An aspartate on the first helix of the hydrogenase maturation factor HypA, from the Terrabacteria group, sat in the middle of the site addressed by this nanobody. Around it lay leucines, glutamates and the edge of a neighbouring strand. Every structure was a model, and computation alone, without measurement, decided whether a substitution strengthened binding, weakened it or left it unchanged.

Target sequence: MHELSVASDLLELVQAELKGQEVQVESIHLKLGVLAGVVKEALEFSFEVVTQRTELAGAKLLIEDVPLGIYCLNCKAEKVLEGVQSLRCPECGQLSGDIRQGKELELVTLAVRDLERQEVYG

Starting nanobody: QVQLVESGGGLVQAGGSLRLSCGASGTGIDILLMGWYRQASGKQRELVASILKSGLLLYADSVKGRFTISRDNAKNTVYLQMNSLKPEDTAVYYCKARIRIRGIENDYWGQGTQVTVSS

Modelled complex:
Amino acid sequence: MHELSVASDLLELVQAELKGQEVQVESIHLKLGVLAGVVKEALEFSFEVVTQRTELAGAKLLIEDVPLGIYCLNCKAEKVLEGVQSLRCPECGQLSGDIRQGKELELVTLAVRDLERQEVYG
Amino acid sequence: QVQLVESGGGLVQAGGSLRLSCGASGTGIDILLMGWYRQASGKQRELVASILKSGLLLYADSVKGRFTISRDNAKNTVYLQMNSLKPEDTAVYYCKARIRIRGIENDYWGQGTQVTVSS
């Protein structure tokens, strides 16, 4: 049900940004972090359900997966992790609570027809 | 009945940082969206960033990578962390909330807070 809520919010947000414009949305670019609490395939399905009777029917939802990333104090560097099971630096093994990426749930941009492009920032 | 209380504006040097906050209060409120708009002198009000009830985020292109919106749901408060500020960010910043009360949705605006970024 969270995915349905995200999809509904996404529809509302896109409709608000394009209100009064005579455009067709071709695609929507969304960043989705591994820790966002959203299952990608469920979101894709929910998006089709909520848009099917709207002007957004047929728009592609392009999801950019964002992996978990931490800042390692021992290495003094950001590290991208290959899963979500551990917050240990992959080089030195030090635990980090400093999450620098992986929680994203963000509308990045829209691609529309009738103008070259109309970006919805974020 | 519904009140939006903004704080955190001010004067800052280019390259500096500011953090804005906006708390929403009222009985029986269901916050659907909170966010920030800004209006520079002689220009139209524009979106800066918003966060929807589901957690979905949106940023204006001009602030992406420099500004971060966040919220504390327990306090009905939204924050805007503004880093690497530029003179072009000078504007009055307005908090906006879309709030549903007993099934009726309305938009509410704060009174605005001035942000001035000097060269």

Residues are numbered sequentially along each chain, without an antibody numbering scheme. The starting nanobody met the target mainly through CDR2, where Leu52, Ser54, Leu56 and Leu58 lay against the helix around target Asp9 and Leu13. Binder Leu57 paired its backbone with the target strand at Leu105 and Leu107, and binder Tyr59 rested on target Glu106. From CDR3, Arg98 formed a salt bridge with target Glu12, and the binder's Glu105 lay close to that same glutamate. This nanobody was the first working design.

## Trial 1: position 56

Leu56His, in CDR2, made predicted binding much weaker. The leucine had reached between helix and strand, touching target Asp9, Leu10, Leu13, Leu105 and Glu106. With histidine, the model could not place the nanobody reliably, so no new contacts could be described. A flat, polar ring probably suited this largely hydrophobic groove poorly. Leu56 stayed.

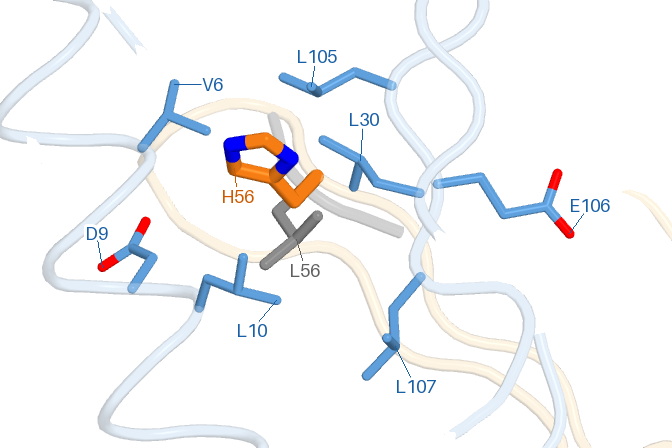
Leu56His laid onto the earlier design's pose near target Asp9, Leu10 and Leu105, with the old side chain gray, the new one orange and target residues blue. Throughout, dashed lines are the polar contacts of just the one model drawn; the discussion ignores those that don't recur across predictions.

## Trial 2: positions 50 and 58

Ser50Gly and Leu58Phe, made together in CDR2, were inferior to the working design by the score. Ser50 had only grazed target Leu13, and glycine made no consistent contact. Leu58 had bridged target Leu13 and Leu107, whereas phenylalanine kept only Leu13. The rigid ring may have been unable to reach both helix and strand, although the glycine could also have contributed by loosening the backbone. Neither substitution was kept.

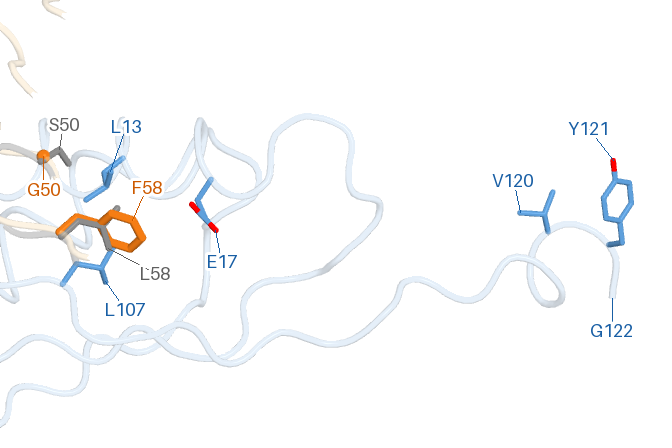
Leu58Phe and Ser50Gly, with target Leu13, Glu17 and Leu107.

## Trial 3: position 57

With Leu57Phe, predicted binding was weaker. The backbone hydrogen bonds from this CDR2 position to target Leu105 and Leu107 survived, and the ring spread over target Glu104, Leu105 and Glu106, where leucine had leaned only on Glu106. The wider contact thus brought no benefit, perhaps because it laid a nonpolar ring against acidic side chains that favor water. The working design was unchanged.

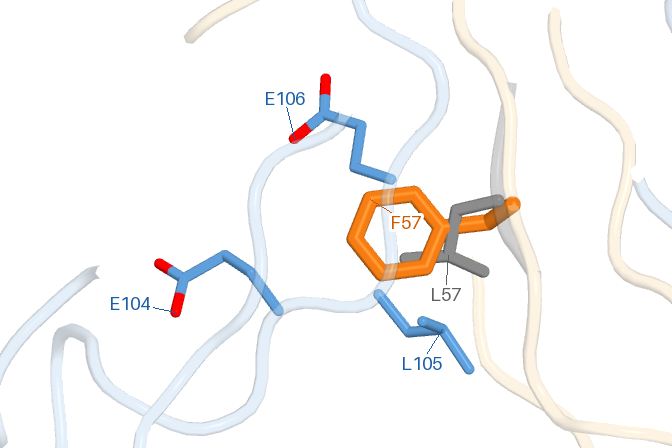
Leu57Phe beside target Glu104, Leu105 and Glu106.

## Trial 4: position 58

Leu58Ile was far inferior by the score. The nanobody adopted a different pose, in which residue 58 touched target Leu110 and Val112 instead of Leu13 and Leu107. Isoleucine is as large and about as hydrophobic as leucine, but it branches at the beta carbon, next to the backbone. That shape may have been hard to accommodate in the original arrangement of CDR2. The substitution was dropped.

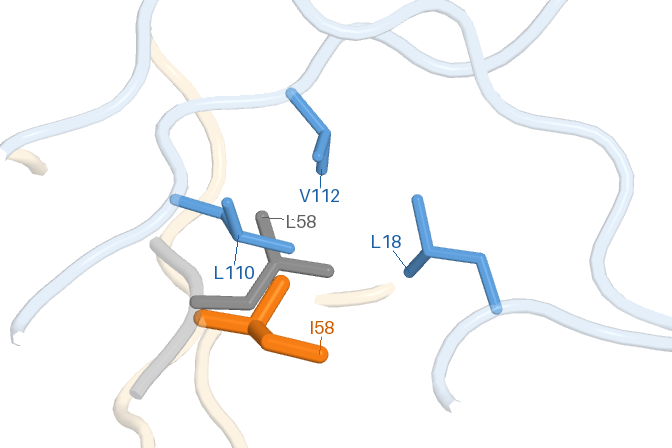
Leu58Ile, with the old binder laid onto the new pose, near target Leu18, Leu110 and Val112.

## Trial 5: position 57

Leu57Val left predicted binding about the same. Like leucine, valine hydrogen-bonded through its backbone to target Leu105 and Leu107 and rested against target Glu106. A shorter, beta-branched side chain was therefore tolerated here, which suggested that this position gripped the strand mainly through its backbone. The working design retained leucine.

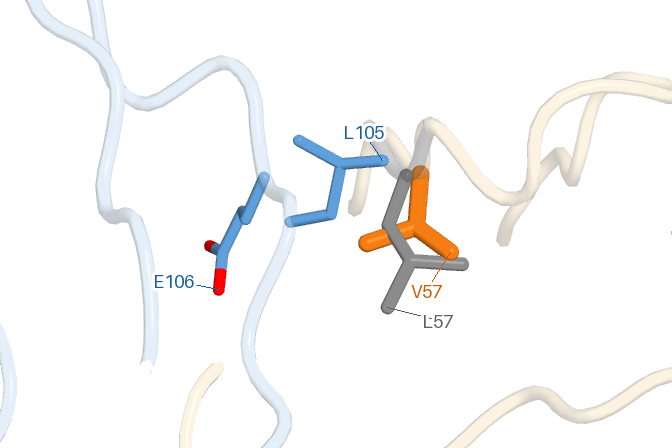
Leu57Val next to target Leu105 and Glu106.

## Trial 6: position 54

Predicted binding became much weaker with Ser54Gly. In the CDR2 turn, serine had nestled against target Ser5, Val6 and Asp9, hydrogen-bonding to the aspartate through both backbone and side chain. The glycine variant yielded no trustworthy pose. Removing the hydroxyl took away a partner for the carboxylate and probably made the turn more flexible, and either effect could have undermined the fit. Ser54 was retained.

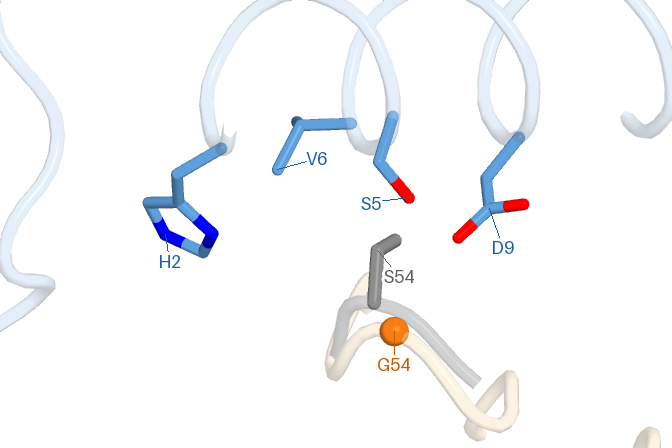
Ser54Gly among target His2, Ser5, Val6 and Asp9.

## Trial 7: position 59

Tyr59Thr proved inferior by the score. At the end of the CDR2 contact stretch, tyrosine had lain against target Glu106, which threonine hardly reached. A broad ring can cover the methylene groups of a glutamate while leaving its charged tip in water, and the shorter side chain probably gave up that cover. Tyrosine remained in place.

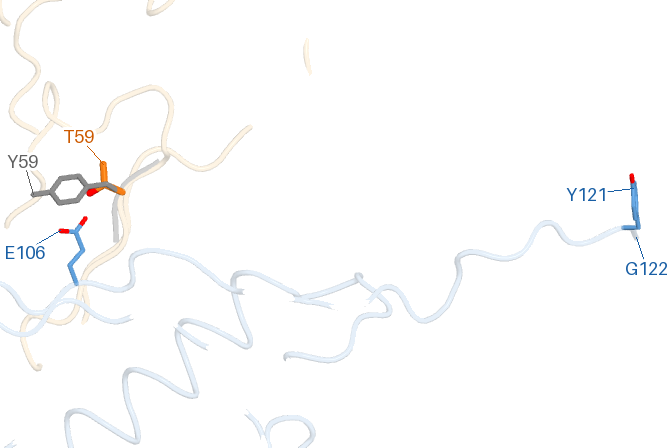
Tyr59Thr with target Glu106, Tyr121 and Gly122.

## Trial 8: positions 56 and 59

The pair Leu56Phe and Tyr59Phe gave much weaker predicted binding. No dependable pose emerged to replace the one in which Leu56 filled the groove and Tyr59 covered target Glu106. The change at 59 removed only a hydroxyl, while that at 56 put a larger ring where histidine had already fared badly. Position 56 was thus the likelier cause, although this trial could not separate them. Both were discarded.

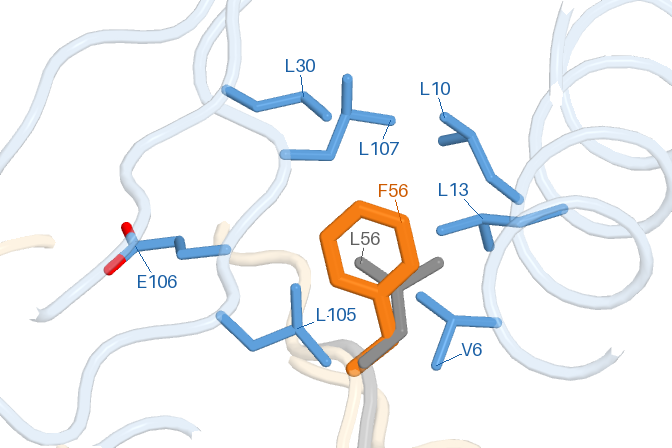
Leu56Phe near target Val6, Leu10, Leu13, Leu105 and Leu107.

## Trial 9: position 57

Leu57Lys was superior to the working design by the score. Lysine preserved the backbone pairing with target Leu105 and Leu107 but no longer pressed against target Glu106. No salt bridge appeared, so the contacts alone did not explain the gain. A flexible, positive side chain may simply have been more comfortable near the acidic target Glu104 and Glu106 than a hydrophobic one. Lys57 entered the working design.

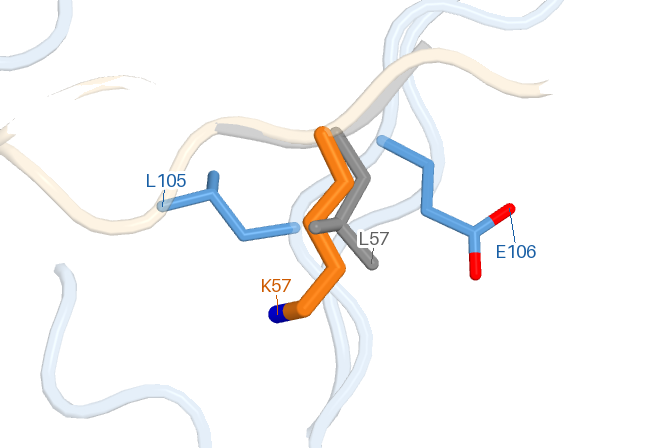
Leu57Lys alongside target Leu105 and Glu106.

## Trial 10: positions 52 and 58

Together, Leu52Met and Leu58Met made predicted binding stronger. Met52 kept the leucine's contacts with target Asp9 and Leu13 and extended them to Glu12. Met58 touched target Leu13, Glu17 and Leu107, just as Leu58 did in the working design by this stage. Unbranched, flexible methionines may have followed the helix surface more closely. The only new contact came from position 52, but neither substitution was tested alone, so the gain belonged to the pair. Both were carried forward.

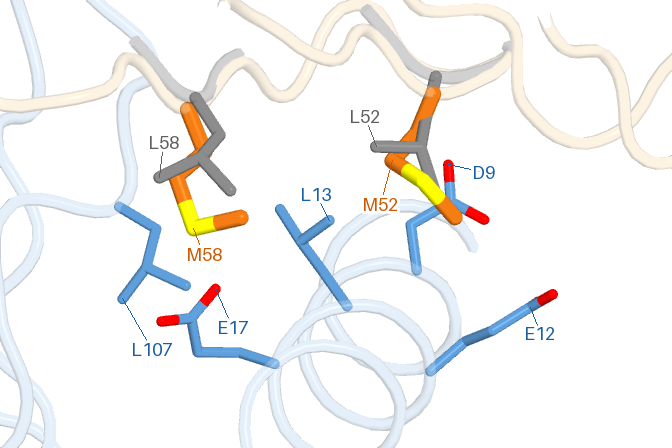
Leu58Met and Leu52Met against target Asp9, Glu12, Leu13, Glu17 and Leu107.

## Trial 11: position 54

By the score, Ser54Asn was far inferior. Asparagine still touched target Asp9 and hydrogen-bonded to it through its side chain, but the backbone hydrogen bond and the contact with target Val6 were lost. The larger amide probably held the CDR2 turn away from the helix. Taken with the glycine result, this suggested that the position needed both a hydrogen-bonding group and a small size. Serine stayed.

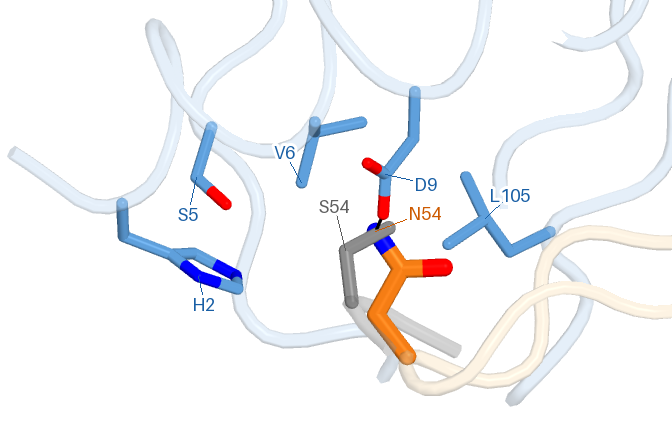
Ser54Asn with target Ser5, Val6, Asp9 and Leu105.

## Trial 12: position 105

Predicted binding was stronger with Glu105Lys, in the binder's CDR3. The original glutamate had placed a negative charge near target Glu12, whereas lysine lay along that residue and formed a salt bridge with it. Further contacts appeared, with binder Leu32 meeting target Glu12, binder Arg98 reaching target Ala16, and binder Asp107 forming a salt bridge with target Lys19. Turning repulsion into attraction probably let CDR1 and CDR3 settle closer to the helix. Lys105 joined the working design.

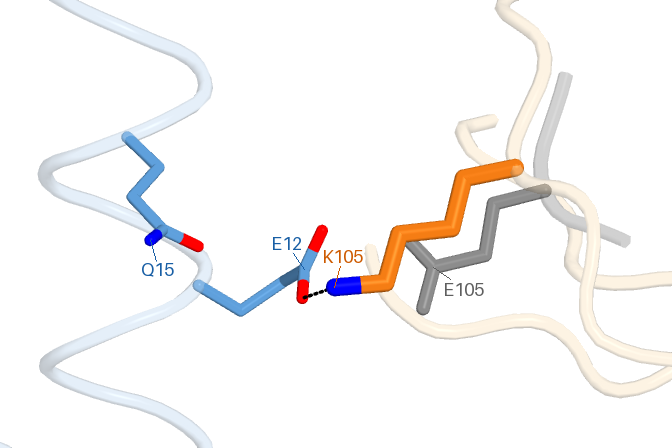
Glu105Lys, with the old binder laid onto the new pose, near target Glu12 and Gln15.

## Trial 13: position 56

Leu56Ile led to weaker predicted binding. Isoleucine kept target Asp9, Leu10 and Leu105 and picked up Val6, but lost Leu13 and Glu106. Binder Ser54 gained packing against target Asp9, while binder Met58 lost its contact with target Leu13. The earlier branch point seemed to shift the packing toward the start of the helix, leaving Leu13 less well covered. The loss was milder than with histidine, consistent with a groove that preferred an aliphatic side chain of leucine's shape. Leu56 was kept.

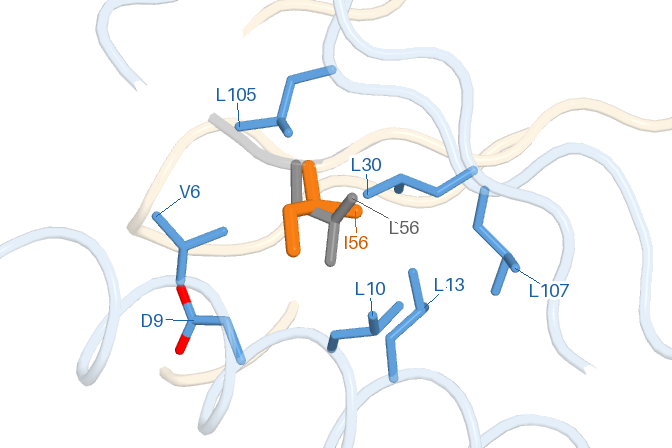
Leu56Ile amid target Val6, Asp9, Leu10, Leu13 and Leu105.

## Trial 14: positions 56 and 57

Combining Leu56Tyr with Lys57Trp gave a design far inferior by the score. The model found no convincing placement, leaving neither the groove contacts of Leu56 nor the strand pairing of Lys57 to be traced. Rings had already accompanied losses at both positions, so either substitution could have been responsible, through crowding of the groove or added bulk along the acidic strand. Neither was adopted.

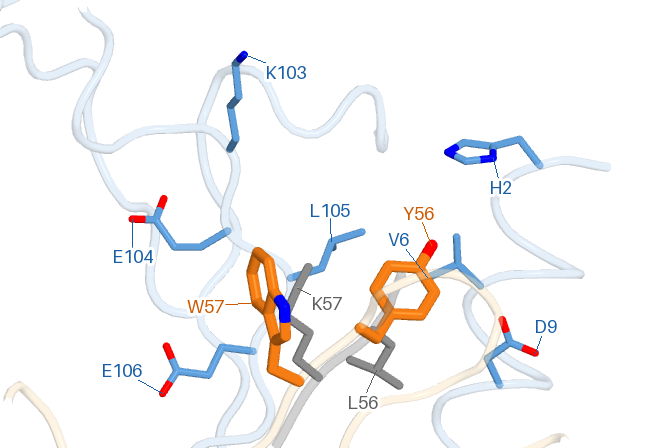
Leu56Tyr and Lys57Trp near target Val6, Asp9, Glu104, Leu105 and Glu106.

## Trial 15: positions 32 and 52

Leu32His in CDR1 and Met52Trp in CDR2 jointly made predicted binding weaker. Histidine exchanged the leucine's packing on target Glu12 for a hydrogen bond, and tryptophan touched target Asp9, Glu12 and Leu13 as methionine had. The visible losses lay in CDR3, where Arg98 left target Ala16, Lys105 stopped packing on target Glu12, and Asp107 lost its salt bridge to target Lys19. The bulkier residues may have propped that loop away from the helix, though their separate effects were unknown. The working design stood.

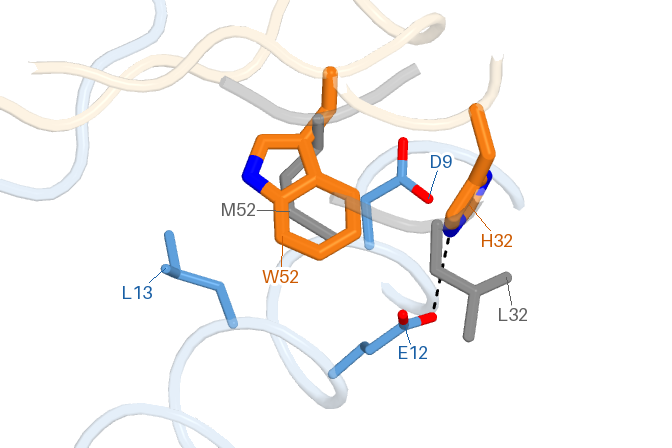
Met52Trp and Leu32His facing target Asp9, Glu12 and Leu13.

## Trial 16: position 98

Arg98Val was about level with the working design by the score. This CDR3 arginine had formed a salt bridge with target Glu12 and touched target Ala16, while valine made no lasting contact at all. Binder Lys105 may already have supplied enough positive charge for Glu12, and an exposed salt bridge often contributes little once the cost of shedding water is paid. With nothing gained, Arg98 remained.

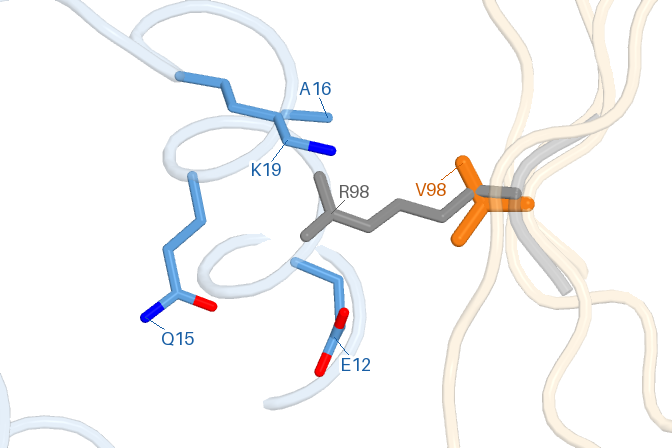
Arg98Val with target Glu12, Gln15, Ala16 and Lys19.

## Trial 17: position 57

Lys57Arg made no appreciable difference to predicted binding. Arginine showed the same backbone hydrogen bonds to target Leu105 and Leu107, with no added side-chain contact. The equivalence of two long, basic residues fitted the idea that the earlier gain came from general charge or polarity rather than a specific interaction. Lysine was retained.

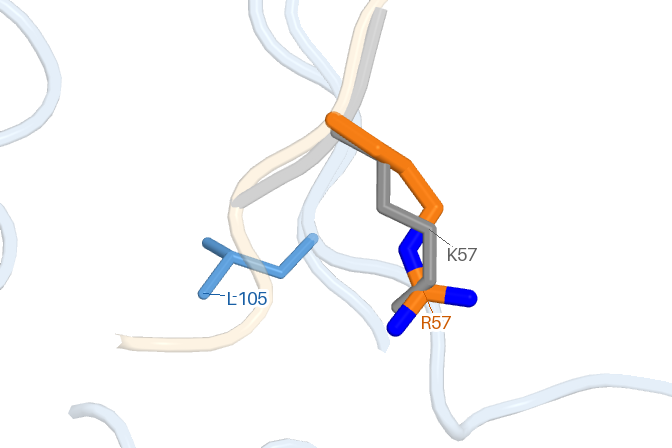
Lys57Arg beside target Leu105.

## Trial 18: position 32

With Leu32Ser, predicted binding was essentially unchanged. The CDR1 serine hydrogen-bonded to target Glu12 in place of the leucine's packing, and binder Ser54 gained packing against target Asp9. Meanwhile, binder Arg98 lost target Ala16 and binder Asp107 lost its salt bridge to target Lys19. Either the gains offset the losses or these outlying contacts counted for little, so their disappearance in trial 15 may not have explained that result. Leu32 stayed.

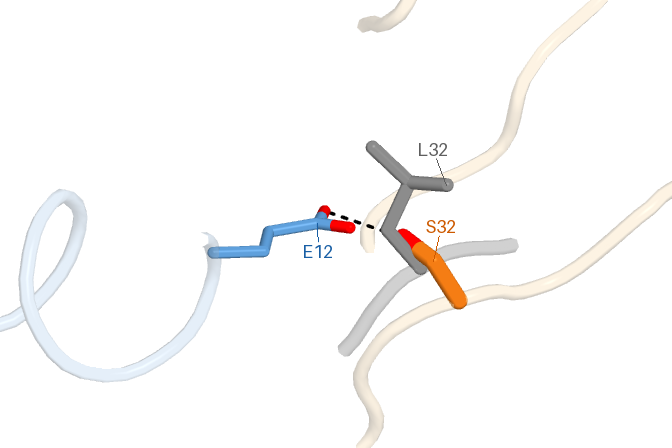
Leu32Ser next to target Glu12.

## The final design

The best design was the one reached in trial 12, carrying Leu52Met, Leu57Lys, Leu58Met and Glu105Lys. Its predicted binding was much stronger than that of the starting nanobody, and its interface was modelled with confidence.

Final nanobody: QVQLVESGGGLVQAGGSLRLSCGASGTGIDILLMGWYRQASGKQRELVASIMKSGLKMYADSVKGRFTISRDNAKNTVYLQMNSLKPEDTAVYYCKARIRIRGIKNDYWGQGTQVTVSS

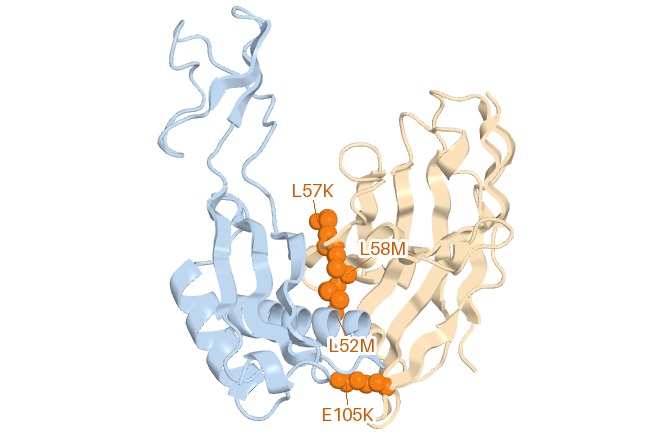
The whole final complex, with the target pale blue, the binder pale orange and the side chains that differ from the start shown as orange spheres.

## What the predictions favored

CDR2 carried the interface, and the predictions favored a close match of shape at its centre. Binder position 54 called for serine, small enough to bond to target Asp9 through both backbone and side chain. Position 56 called for leucine in the groove lined by target Leu10, Leu13 and Leu105. Methionines at 52 and 58, favored as a pair, flanked target Leu13, and tyrosine at 59 covered target Glu106 better than threonine did.

Along the acidic edges of the site, the predictions favored positive charge. Binder position 57 paired its backbone with the target strand and did best with lysine or arginine, while lysine at binder position 105 complemented target Glu12. With that lysine present, positions 32 and 98 each tolerated a smaller residue.

The changes to avoid were glycine or asparagine at 54, isoleucine at 56 or 58, and a negative charge facing target Glu12. Every variant that introduced an aromatic ring at 52, 56, 57 or 58 also had weaker predicted binding, although only histidine at 56 and phenylalanine at 57 were tested alone.